The target is an IDEAL domain-containing protein from Bacillaceae.

Target sequence: MKNEKSYTELMKARKMSKKVSVEAFMMNVYVQMIIDESLFHYHKNLLQEKIDSALDANDPSLFHLLSARYKKFLNDWGVAA

Starting antibody Fv, numbered sequentially along each chain: VH: QVQLVQSGAEVKKPGESVKVSCKASGYDFEFYLMHWVRQAPGQGLEWMGWIYAELGLTQYNEKFKGRVTITADKSTSTAYMELSSLRSEDTAVYYCARSGPPLDYWGQGTTVTVSS VL: DIQMTQSPSSLSASVGDRVTITCKASQNINKYLAWYQQKPGKAPKLLISSASRLQSGVPSRFSGSGSGTDFTLTISSLQPEDFATYFCQQNLVTPYTFGQGTKVEIK

Predicted complex (target, then binder):
Amino acid sequence: MKNEKSYTELMKARKMSKKVSVEAFMMNVYVQMIIDESLFHYHKNLLQEKIDSALDANDPSLFHLLSARYKKFLNDWGVAA
Amino acid sequence: QVQLVQSGAEVKKPGESVKVSCKASGYDFEFYLMHWVRQAPGQGLEWMGWIYAELGLTQYNEKFKGRVTITADKSTSTAYMELSSLRSEDTAVYYCARSGPPLDYWGQGTTVTVSS
Amino acid sequence: DIQMTQSPSSLSASVGDRVTITCKASQNINKYLAWYQQKPGKAPKLLISSASRLQSGVPSRFSGSGSGTDFTLTISSLQPEDFATYFCQQNLVTPYTFGQGTKVEIK
Repeated sequence: MKNEKSYTELMKARKMSKKVSVEAFMMNVYVQMIIDESLFHYHKNLLQEKIDSALDANDPSLFHLLSARYKKFLNDWGVAA
Repeated sequence: QVQLVQSGAEVKKPGESVKVSCKASGYDFEFYLMHWVRQAPGQGLEWMGWIYAELGLTQYNEKFKGRVTITADKSTSTAYMELSSLRSEDTAVYYCARSGPPLDYWGQGTTVTVSS
Repeated sequence: DIQMTQSPSSLSASVGDRVTITCKASQNINKYLAWYQQKPGKAPKLLISSASRLQSGVPSRFSGSGSGTDFTLTISSLQPEDFATYFCQQNLVTPYTFGQGTKVEIK
């Protein structure tokens, strides 16, 4: 008797454990989205800086190369150039 | 054009370590993540981790935490994966693969055999 | 970890057949799903990203569909070079898990 739990109380404990598992999953997704967004913006800014430098140096060959890389980068991340 | 060339096959004993290299060419190495993926004989693919060489950032599969170390050398455009405390179940082909974000180019694979 | 379950594990088909391979995720992964083709002794080759986006250089007979938890790779008219093993992979959250693979064999 003292060690027995009602079926209802056992199902409540199982439901709470499942709820915690879903919350942990959503937190992991959120953290991963922050990491991915940070990498995207860092990479984007780095490419933009290189493109600006090619313009400042009046280097059309380098500008066209970097612009093509920028468009490919955006396309790979699912963003239209 | 884009090429990922991996180091040669390795034969190891349990408890040893292995370090596999992946030399990248044909693209700006620092603008993409480099992943490591392994495949045991007759088995599926298992993701091990990645490195973003520009910042030295990594993420690892928790299964390998403490045993896998992924590094990169930007000056040589080379990524490395070191797996320590080898076991027989670590026998597999180890691949490097570029991501930005899909794994669009893969190395030829490096066979690591762990036997007593 | 997100489990990726493929069906069938293997199938036999003839040249010209329509082939359908399914992949089921244990959690909602939105569209963060890729398909790879692997031939014996070779590295995997990316076919499709973001569930349905065909990679450059991949024949148009390959298509992907689905979102959430249920995904499909379709080969509309199977060719001799398509006999291979196909894998799905989720890339929403680490570890980026793969399905167990589907071997497509000649009948």

Nothing here is measured: every structure and every effect on binding is a computed prediction.

Heavy-chain F31W+L103M with light-chain N30S would seem, by prediction, to leave affinity far lower. Heavy-chain F31 originally lies against target H43, L46, L47 and K50, while the other two positions make no steady contact. The variant cannot be placed reliably on the target, so the cause is unclear, and the starting antibody remains the working design.

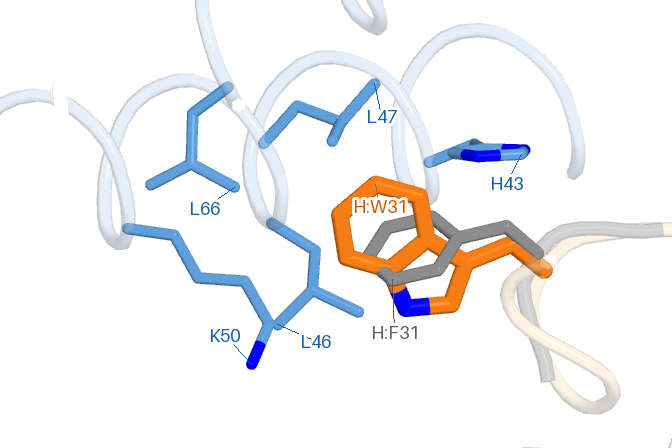
Heavy-chain F31W, laid onto the earlier pose near target H43, L46, L47 and K50, with the old side chain gray, the new one orange and target residues blue. Throughout, dashed lines are the polar contacts of just the one model drawn; the description keeps to bonds found in a majority of the models.

When heavy-chain Q59R+D104N is introduced, predicted binding declines sharply. Q59, in CDR-H2, hydrogen-bonds to target Q32, and D104, in CDR-H3, sits near the like charge of target D76. Neutralizing D104 might ease repulsion, but the pair yields no dependable binding geometry and is set aside.

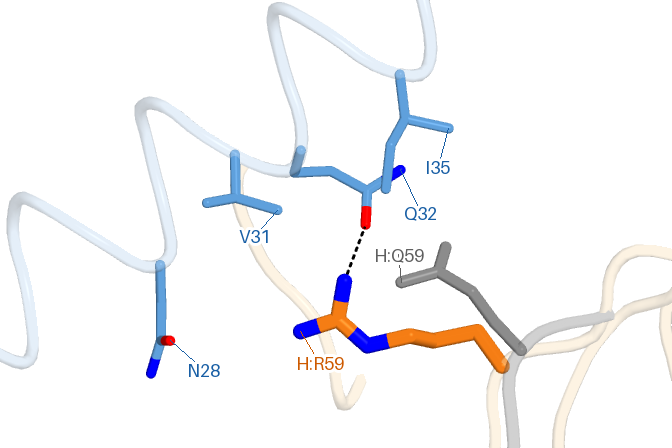
Heavy-chain Q59R beside target N28, V31, Q32 and I35.

Modelling places heavy-chain L33R+L103M with light-chain S56K above the working design. In CDR-H1, R33 keeps the leucine's contact with target L39 and adds a salt bridge to target D36. Arginine suits such a spot, offering a long nonpolar stem and a charged tip. Heavy-chain Y32 and R98 also engage target D76, though heavy-chain F31 loses target L47 and K50. The other two substitutions make no steady contact, so R33 is the likeliest contributor. All three are carried forward.

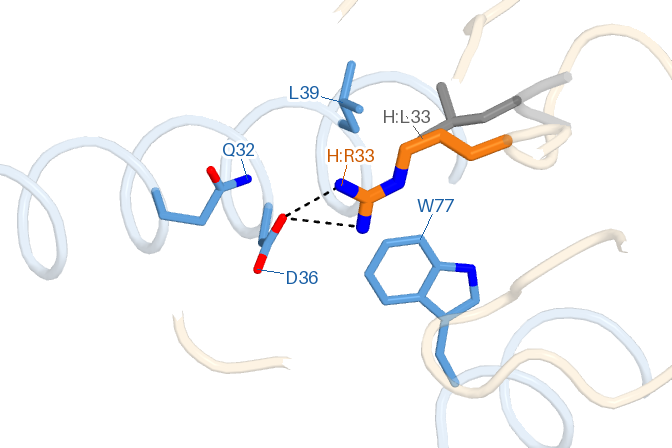
Heavy-chain L33R among target Q32, D36, L39 and W77.

With heavy-chain F31W+L55F in place, the antibody is expected to bind less well. W31 reaches target L47 but gives up L46 and the backbone hydrogen bond to H43, while F55 meets target Y42 just as leucine does. Heavy-chain Y52 shifts from target Y42 to H43, and heavy-chain R33 leaves target L39. Two larger rings may crowd this stretch of helix, and neither is kept.

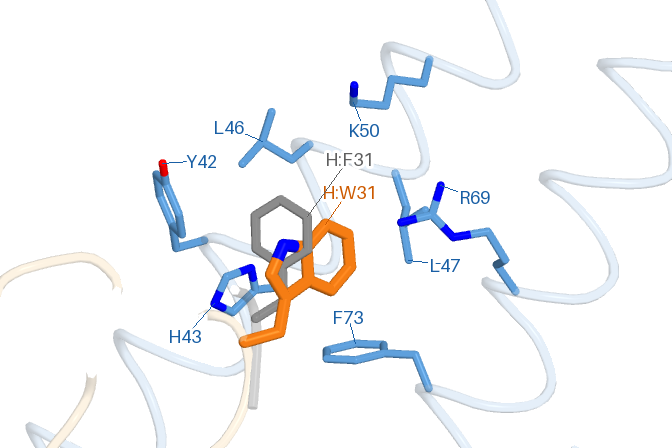
Heavy-chain F31W with target Y42, H43, L46, L47 and F73.

Relative to the working design, heavy-chain Q59Y with light-chain L92Y makes a poorer predicted binder. Heavy-chain Y59 retains the hydrogen bond to target Q32 and adds I35. Light-chain Y92 adds target F25 to its contact with V29, and light-chain T94 gains hydrogen bonds to target N28. These richer contacts do not explain the decline, and the pair is dropped.

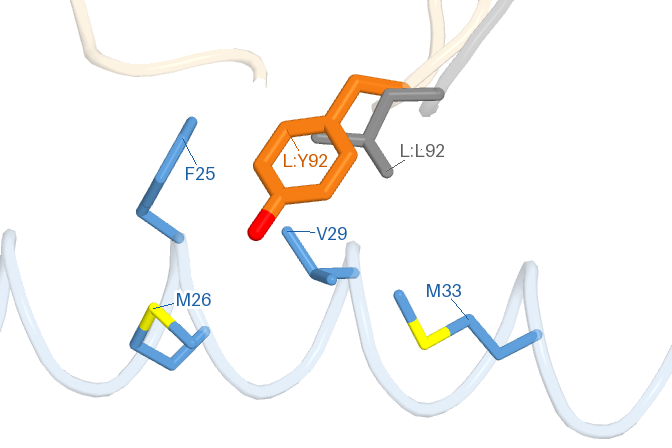
Light-chain L92Y near target F25, M26, V29 and M33.

Heavy-chain F31W+Y52L is a computed gain for binding. W31 hydrogen-bonds to target H43 and spreads across L46, L47 and F73, a hydrophobic patch suited to its broad ring. L52 keeps target L39 but releases Y42, and heavy-chain R33 trades target L39 for I35 and a hydrogen bond to Q32. Since F31W features in two earlier losses, its value probably depends on its neighbors, and the smaller residue at 52 may give it room. Both substitutions join the working design.

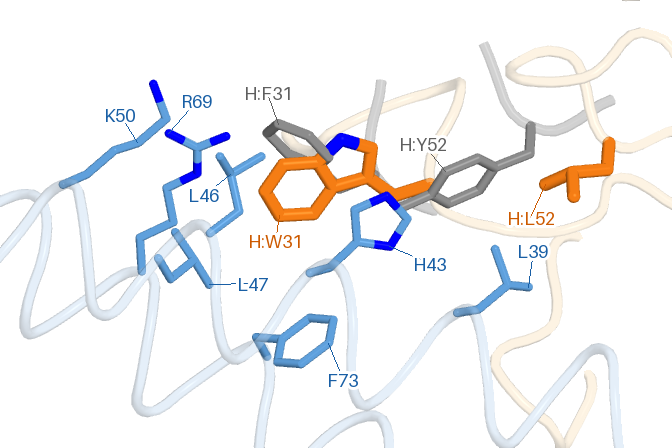
Heavy-chain F31W+Y52L with target L39, H43, L46, L47 and F73.

Heavy-chain G100L with light-chain R53D appears in the model to leave affinity much lower. Heavy-chain L100 presses against target D76 and W77, which glycine only grazes, but its neighbor P101 loses W77. Light-chain D53 forfeits the arginine's hydrogen bonds to target N75 and its contact with G78. Crowding in CDR-H3 or a new negative charge near this acidic end of the target could be responsible. Neither change is retained.

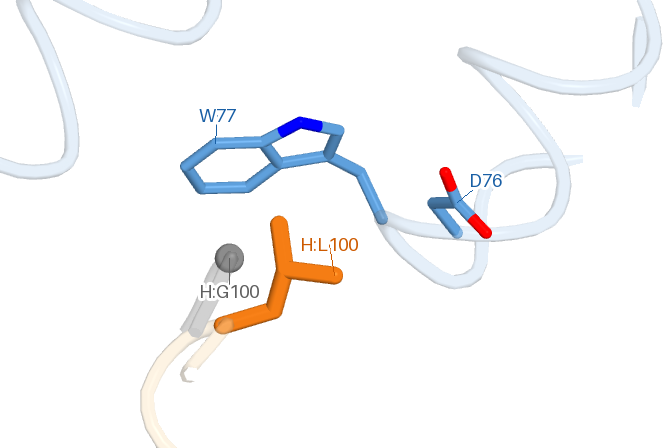
Heavy-chain G100L beside target D76 and W77.

On introducing heavy-chain Y32F with light-chain Y96F, predicted binding holds about steady. Removing the hydroxyls costs hydrogen bonds to target D76 and Q32, respectively. Both rings stay in contact, however, and heavy-chain F32 adds target F73, so nonpolar contact may offset the loss. The working design keeps its tyrosines.

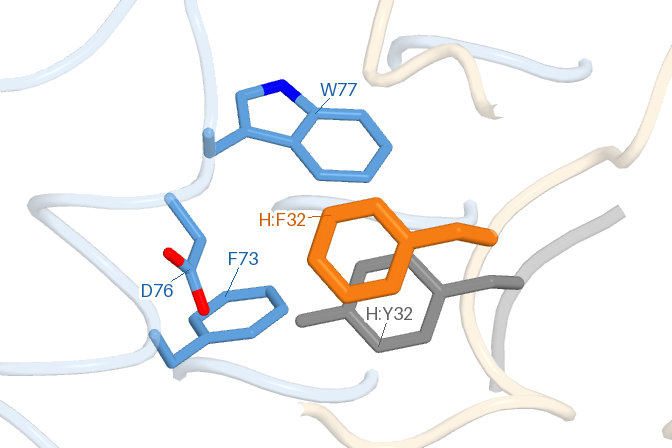
Heavy-chain Y32F against target F73, D76 and W77.

The calculation puts heavy-chain W31F with light-chain T94S far below the working design. Heavy-chain F31 shifts toward target L39 and Y42, losing L47, F73 and the hydrogen bond to H43. In CDR-L3, threonine makes two hydrogen bonds to target N28 and touches Q32, whereas serine scarcely reaches N28. The threonine's methyl group may help hold that geometry. With both sites disturbed, the loss cannot be apportioned, and the pair is discarded.

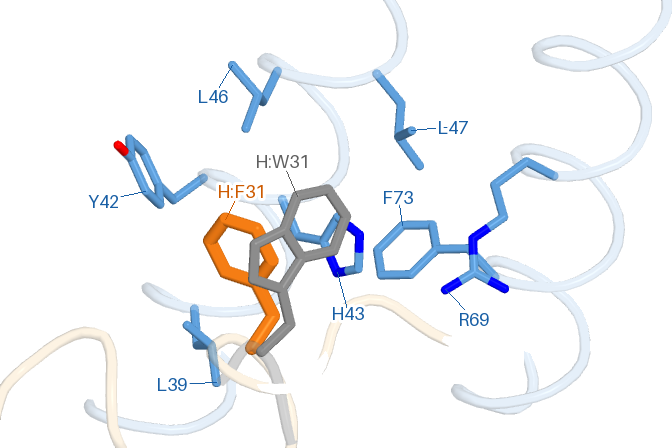
Heavy-chain W31F near target L39, Y42, H43, L46, L47 and F73.

Carrying heavy-chain Y32D+L52F, the antibody is predicted to bind more weakly. D32 hydrogen-bonds to target H43 but abandons D76 and W77, plausibly because it lacks a ring and repels D76. F52 regains target Y42, while heavy-chain W31 loses target F73, consistent with a larger residue at 52 displacing the tryptophan. The working design stands.

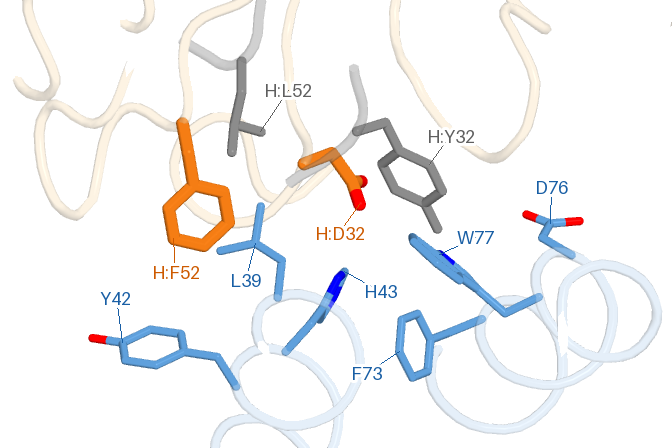
Heavy-chain Y32D+L52F among target L39, Y42, H43, D76 and W77.

Light-chain V93I+Y96F makes a much poorer binder in the model and is not adopted. I93 touches the same target residues as valine, F25, N28 and V29. F96 again loses the hydrogen bond to target Q32, and light-chain T94 also slips off Q32. Because Y96F is tolerated alongside heavy-chain Y32F, suspicion falls on the larger isoleucine or on this particular pairing, though the contacts hardly explain so large a fall.

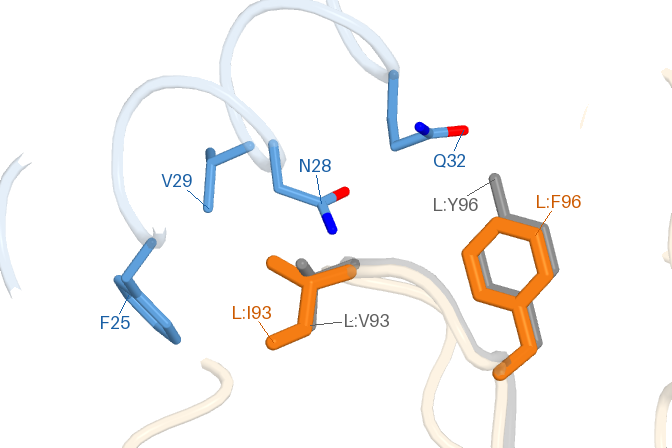
Light-chain V93I+Y96F with target F25, N28, V29 and Q32.

Heavy-chain W31I+P102N amounts to a large predicted loss. I31 still meets target H43, L47 and F73, but misses L46 and has no side-chain hydrogen bond to offer. N102 gives up the proline's faint touch on target D76, and heavy-chain R33 loses target Q32 and I35. A smaller side chain at 31 may support CDR-H1 less well, although the CDR-H3 change could also matter. Both are left behind.

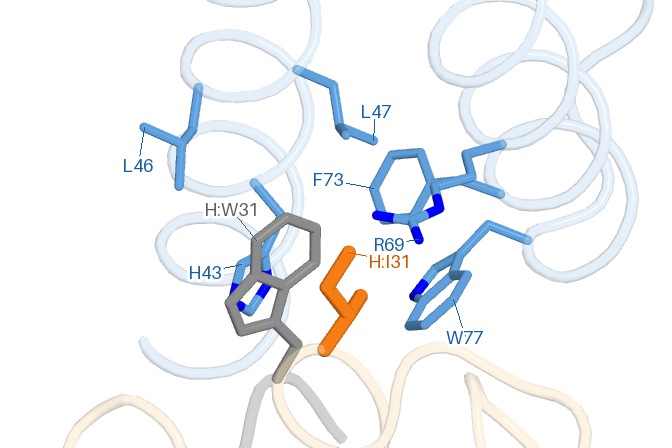
Heavy-chain W31I beside target H43, L46, L47 and F73.

The prediction for heavy-chain P101V+D104V is that affinity ends up far lower. P101 rests against target D36 and W77, and its ring probably helps shape CDR-H3. The variant finds no trustworthy placement and is dropped. This is the second steep loss involving D104, which may therefore support the loop despite lying near target D76, though neither step tests it alone.

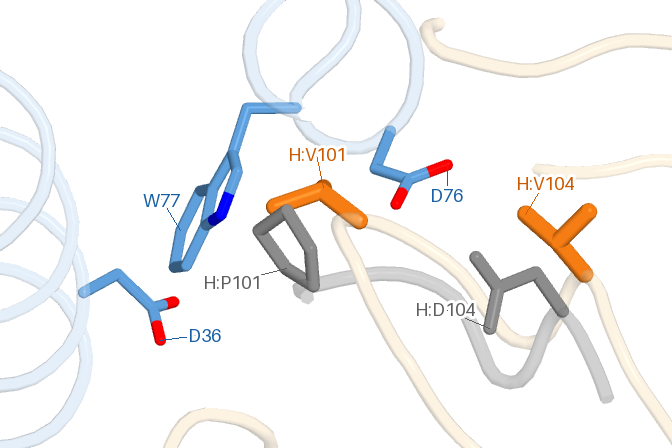
Heavy-chain P101V+D104V near target D36, D76 and W77.

When heavy-chain E54L+P102A enters the working design, modelled binding improves, and both substitutions stay. L54 gives up the glutamate's hydrogen bond to target H43 and only brushes L39, while A102 makes no steady contact. Heavy-chain D28 takes over bonding to target H43, and heavy-chain W31 moves to target Y42, leaving L47, F73 and its own hydrogen bond. The benefit seems indirect, perhaps from removing a charge beside a largely nonpolar surface or from relaxing CDR-H3.

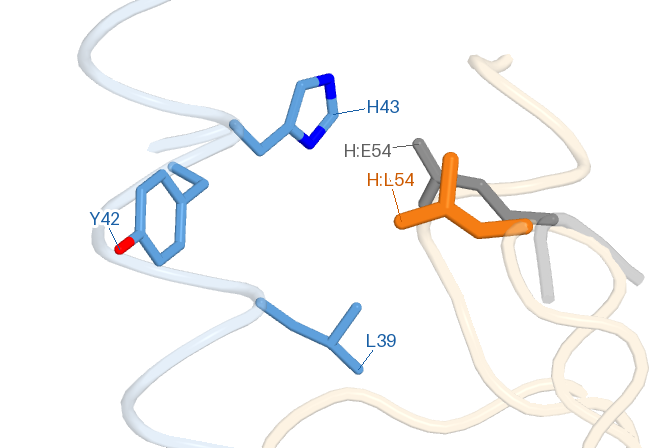
Heavy-chain E54L near target L39, Y42 and H43.

Light-chain Q27F+T94N is computed to fall well below the working design and is not kept. In CDR-L1, F27 meets target R14 instead of F25. N94, like the earlier serine, loses both hydrogen bonds to target N28 and the contact with Q32. Heavy-chain R33 and W50 lose target I35, as they also do in the W31F and T94S step, suggesting that the threonine helps seat both chains.

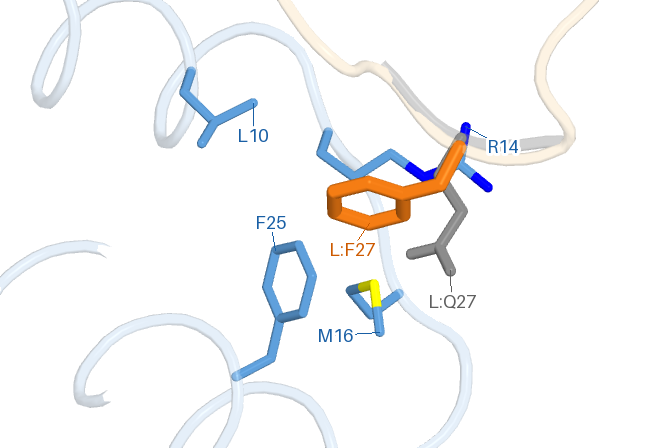
Light-chain Q27F with target L10, R14, M16 and F25, the old binder laid onto the new pose.

With heavy-chain R33H and light-chain V93P, the antibody is expected to bind worse, so neither is taken up. Histidine, shorter and mostly uncharged, loses the salt bridge to target D36 and the hydrogen bond to Q32. Light-chain P93 holds target F25 but not N28 or V29, and light-chain T94 and Y96 lose their hold on target Q32. Both chains thus appear to loosen along the same helix.

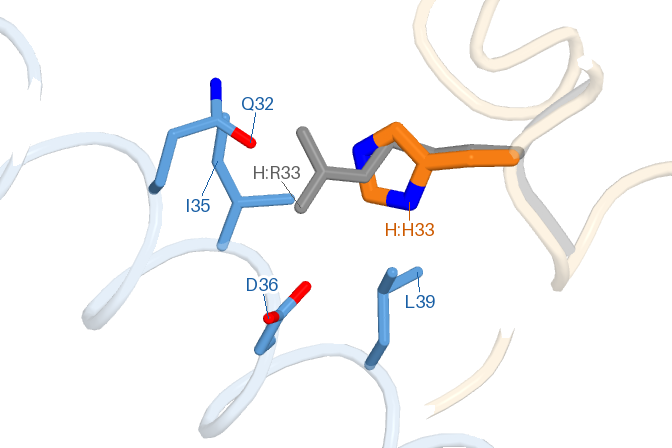
Heavy-chain R33H facing target Q32, I35, D36 and L39.

Compared with the working design, heavy-chain W31K with light-chain V93A+T94S gives a far weaker predicted binder, and the set is discarded. No convincing complex emerges. Lysine replaces a ring lying on target Y42, H43 and L46, while the light-chain changes shrink two side chains that together cover target F25, N28, V29 and Q32. Weakening both regions at once is a plausible cause.

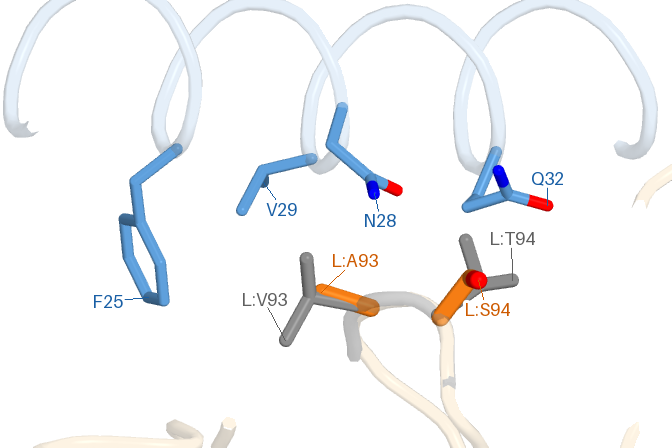
Light-chain V93A+T94S, laid onto the earlier pose, with target F25, N28, V29 and Q32.

Heavy-chain R33H+G100S+Y105F comes out as a large computed loss, leaving the working design unchanged. H33 again forfeits the bonds to target D36 and Q32, and F105 lacks the hydroxyl that bonds to target K72. S100 gains a hydrogen bond to the backbone of target D76 and contact with W77, apparently too little to compensate.

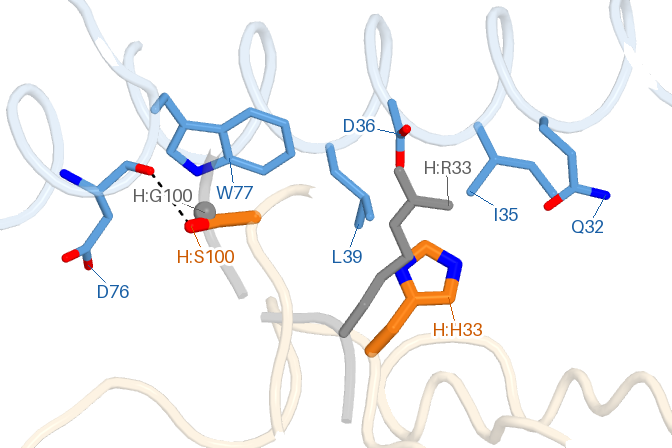
Heavy-chain R33H+G100S with target Q32, I35, D36, L39, D76 and W77.

The best design carries heavy-chain F31W+L33R+Y52L+E54L+P102A+L103M and light-chain S56K. It is predicted to bind far better than the starting antibody, with a confidently modelled interface.

Final sequence: VH: QVQLVQSGAEVKKPGESVKVSCKASGYDFEWYRMHWVRQAPGQGLEWMGWILALLGLTQYNEKFKGRVTITADKSTSTAYMELSSLRSEDTAVYYCARSGPAMDYWGQGTTVTVSS VL: DIQMTQSPSSLSASVGDRVTITCKASQNINKYLAWYQQKPGKAPKLLISSASRLQKGVPSRFSGSGSGTDFTLTISSLQPEDFATYFCQQNLVTPYTFGQGTKVEIK

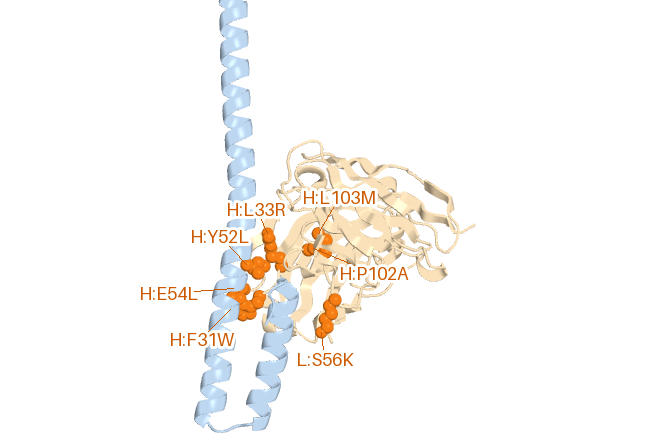
The final complex, with the target pale blue, the binder pale orange and side chains that differ from the start as orange spheres.

For this target, the predictions favor a long, positive side chain at heavy-chain 33, reaching target D36, Q32 and I35. They favor tryptophan at heavy-chain 31, against target Y42, H43 and L46, when paired with leucine at 52 on target L39. An aromatic ring at heavy-chain 32 suits the surface around target D76, which also forms a salt bridge with heavy-chain R98, and heavy-chain 54 need not be charged. On the light chain, they favor valine at 93 against target F25, N28 and V29, and threonine at 94 to hydrogen-bond with target N28.

The predictions discourage new acidic residues at heavy-chain 32 or light-chain 53, larger rings at heavy-chain 55 and 59 or light-chain 92, and replacement of heavy-chain G100, P101 or D104. Every substitution is tested in combination, so these preferences are inferences, and additional contacts alone do not ensure better predicted binding.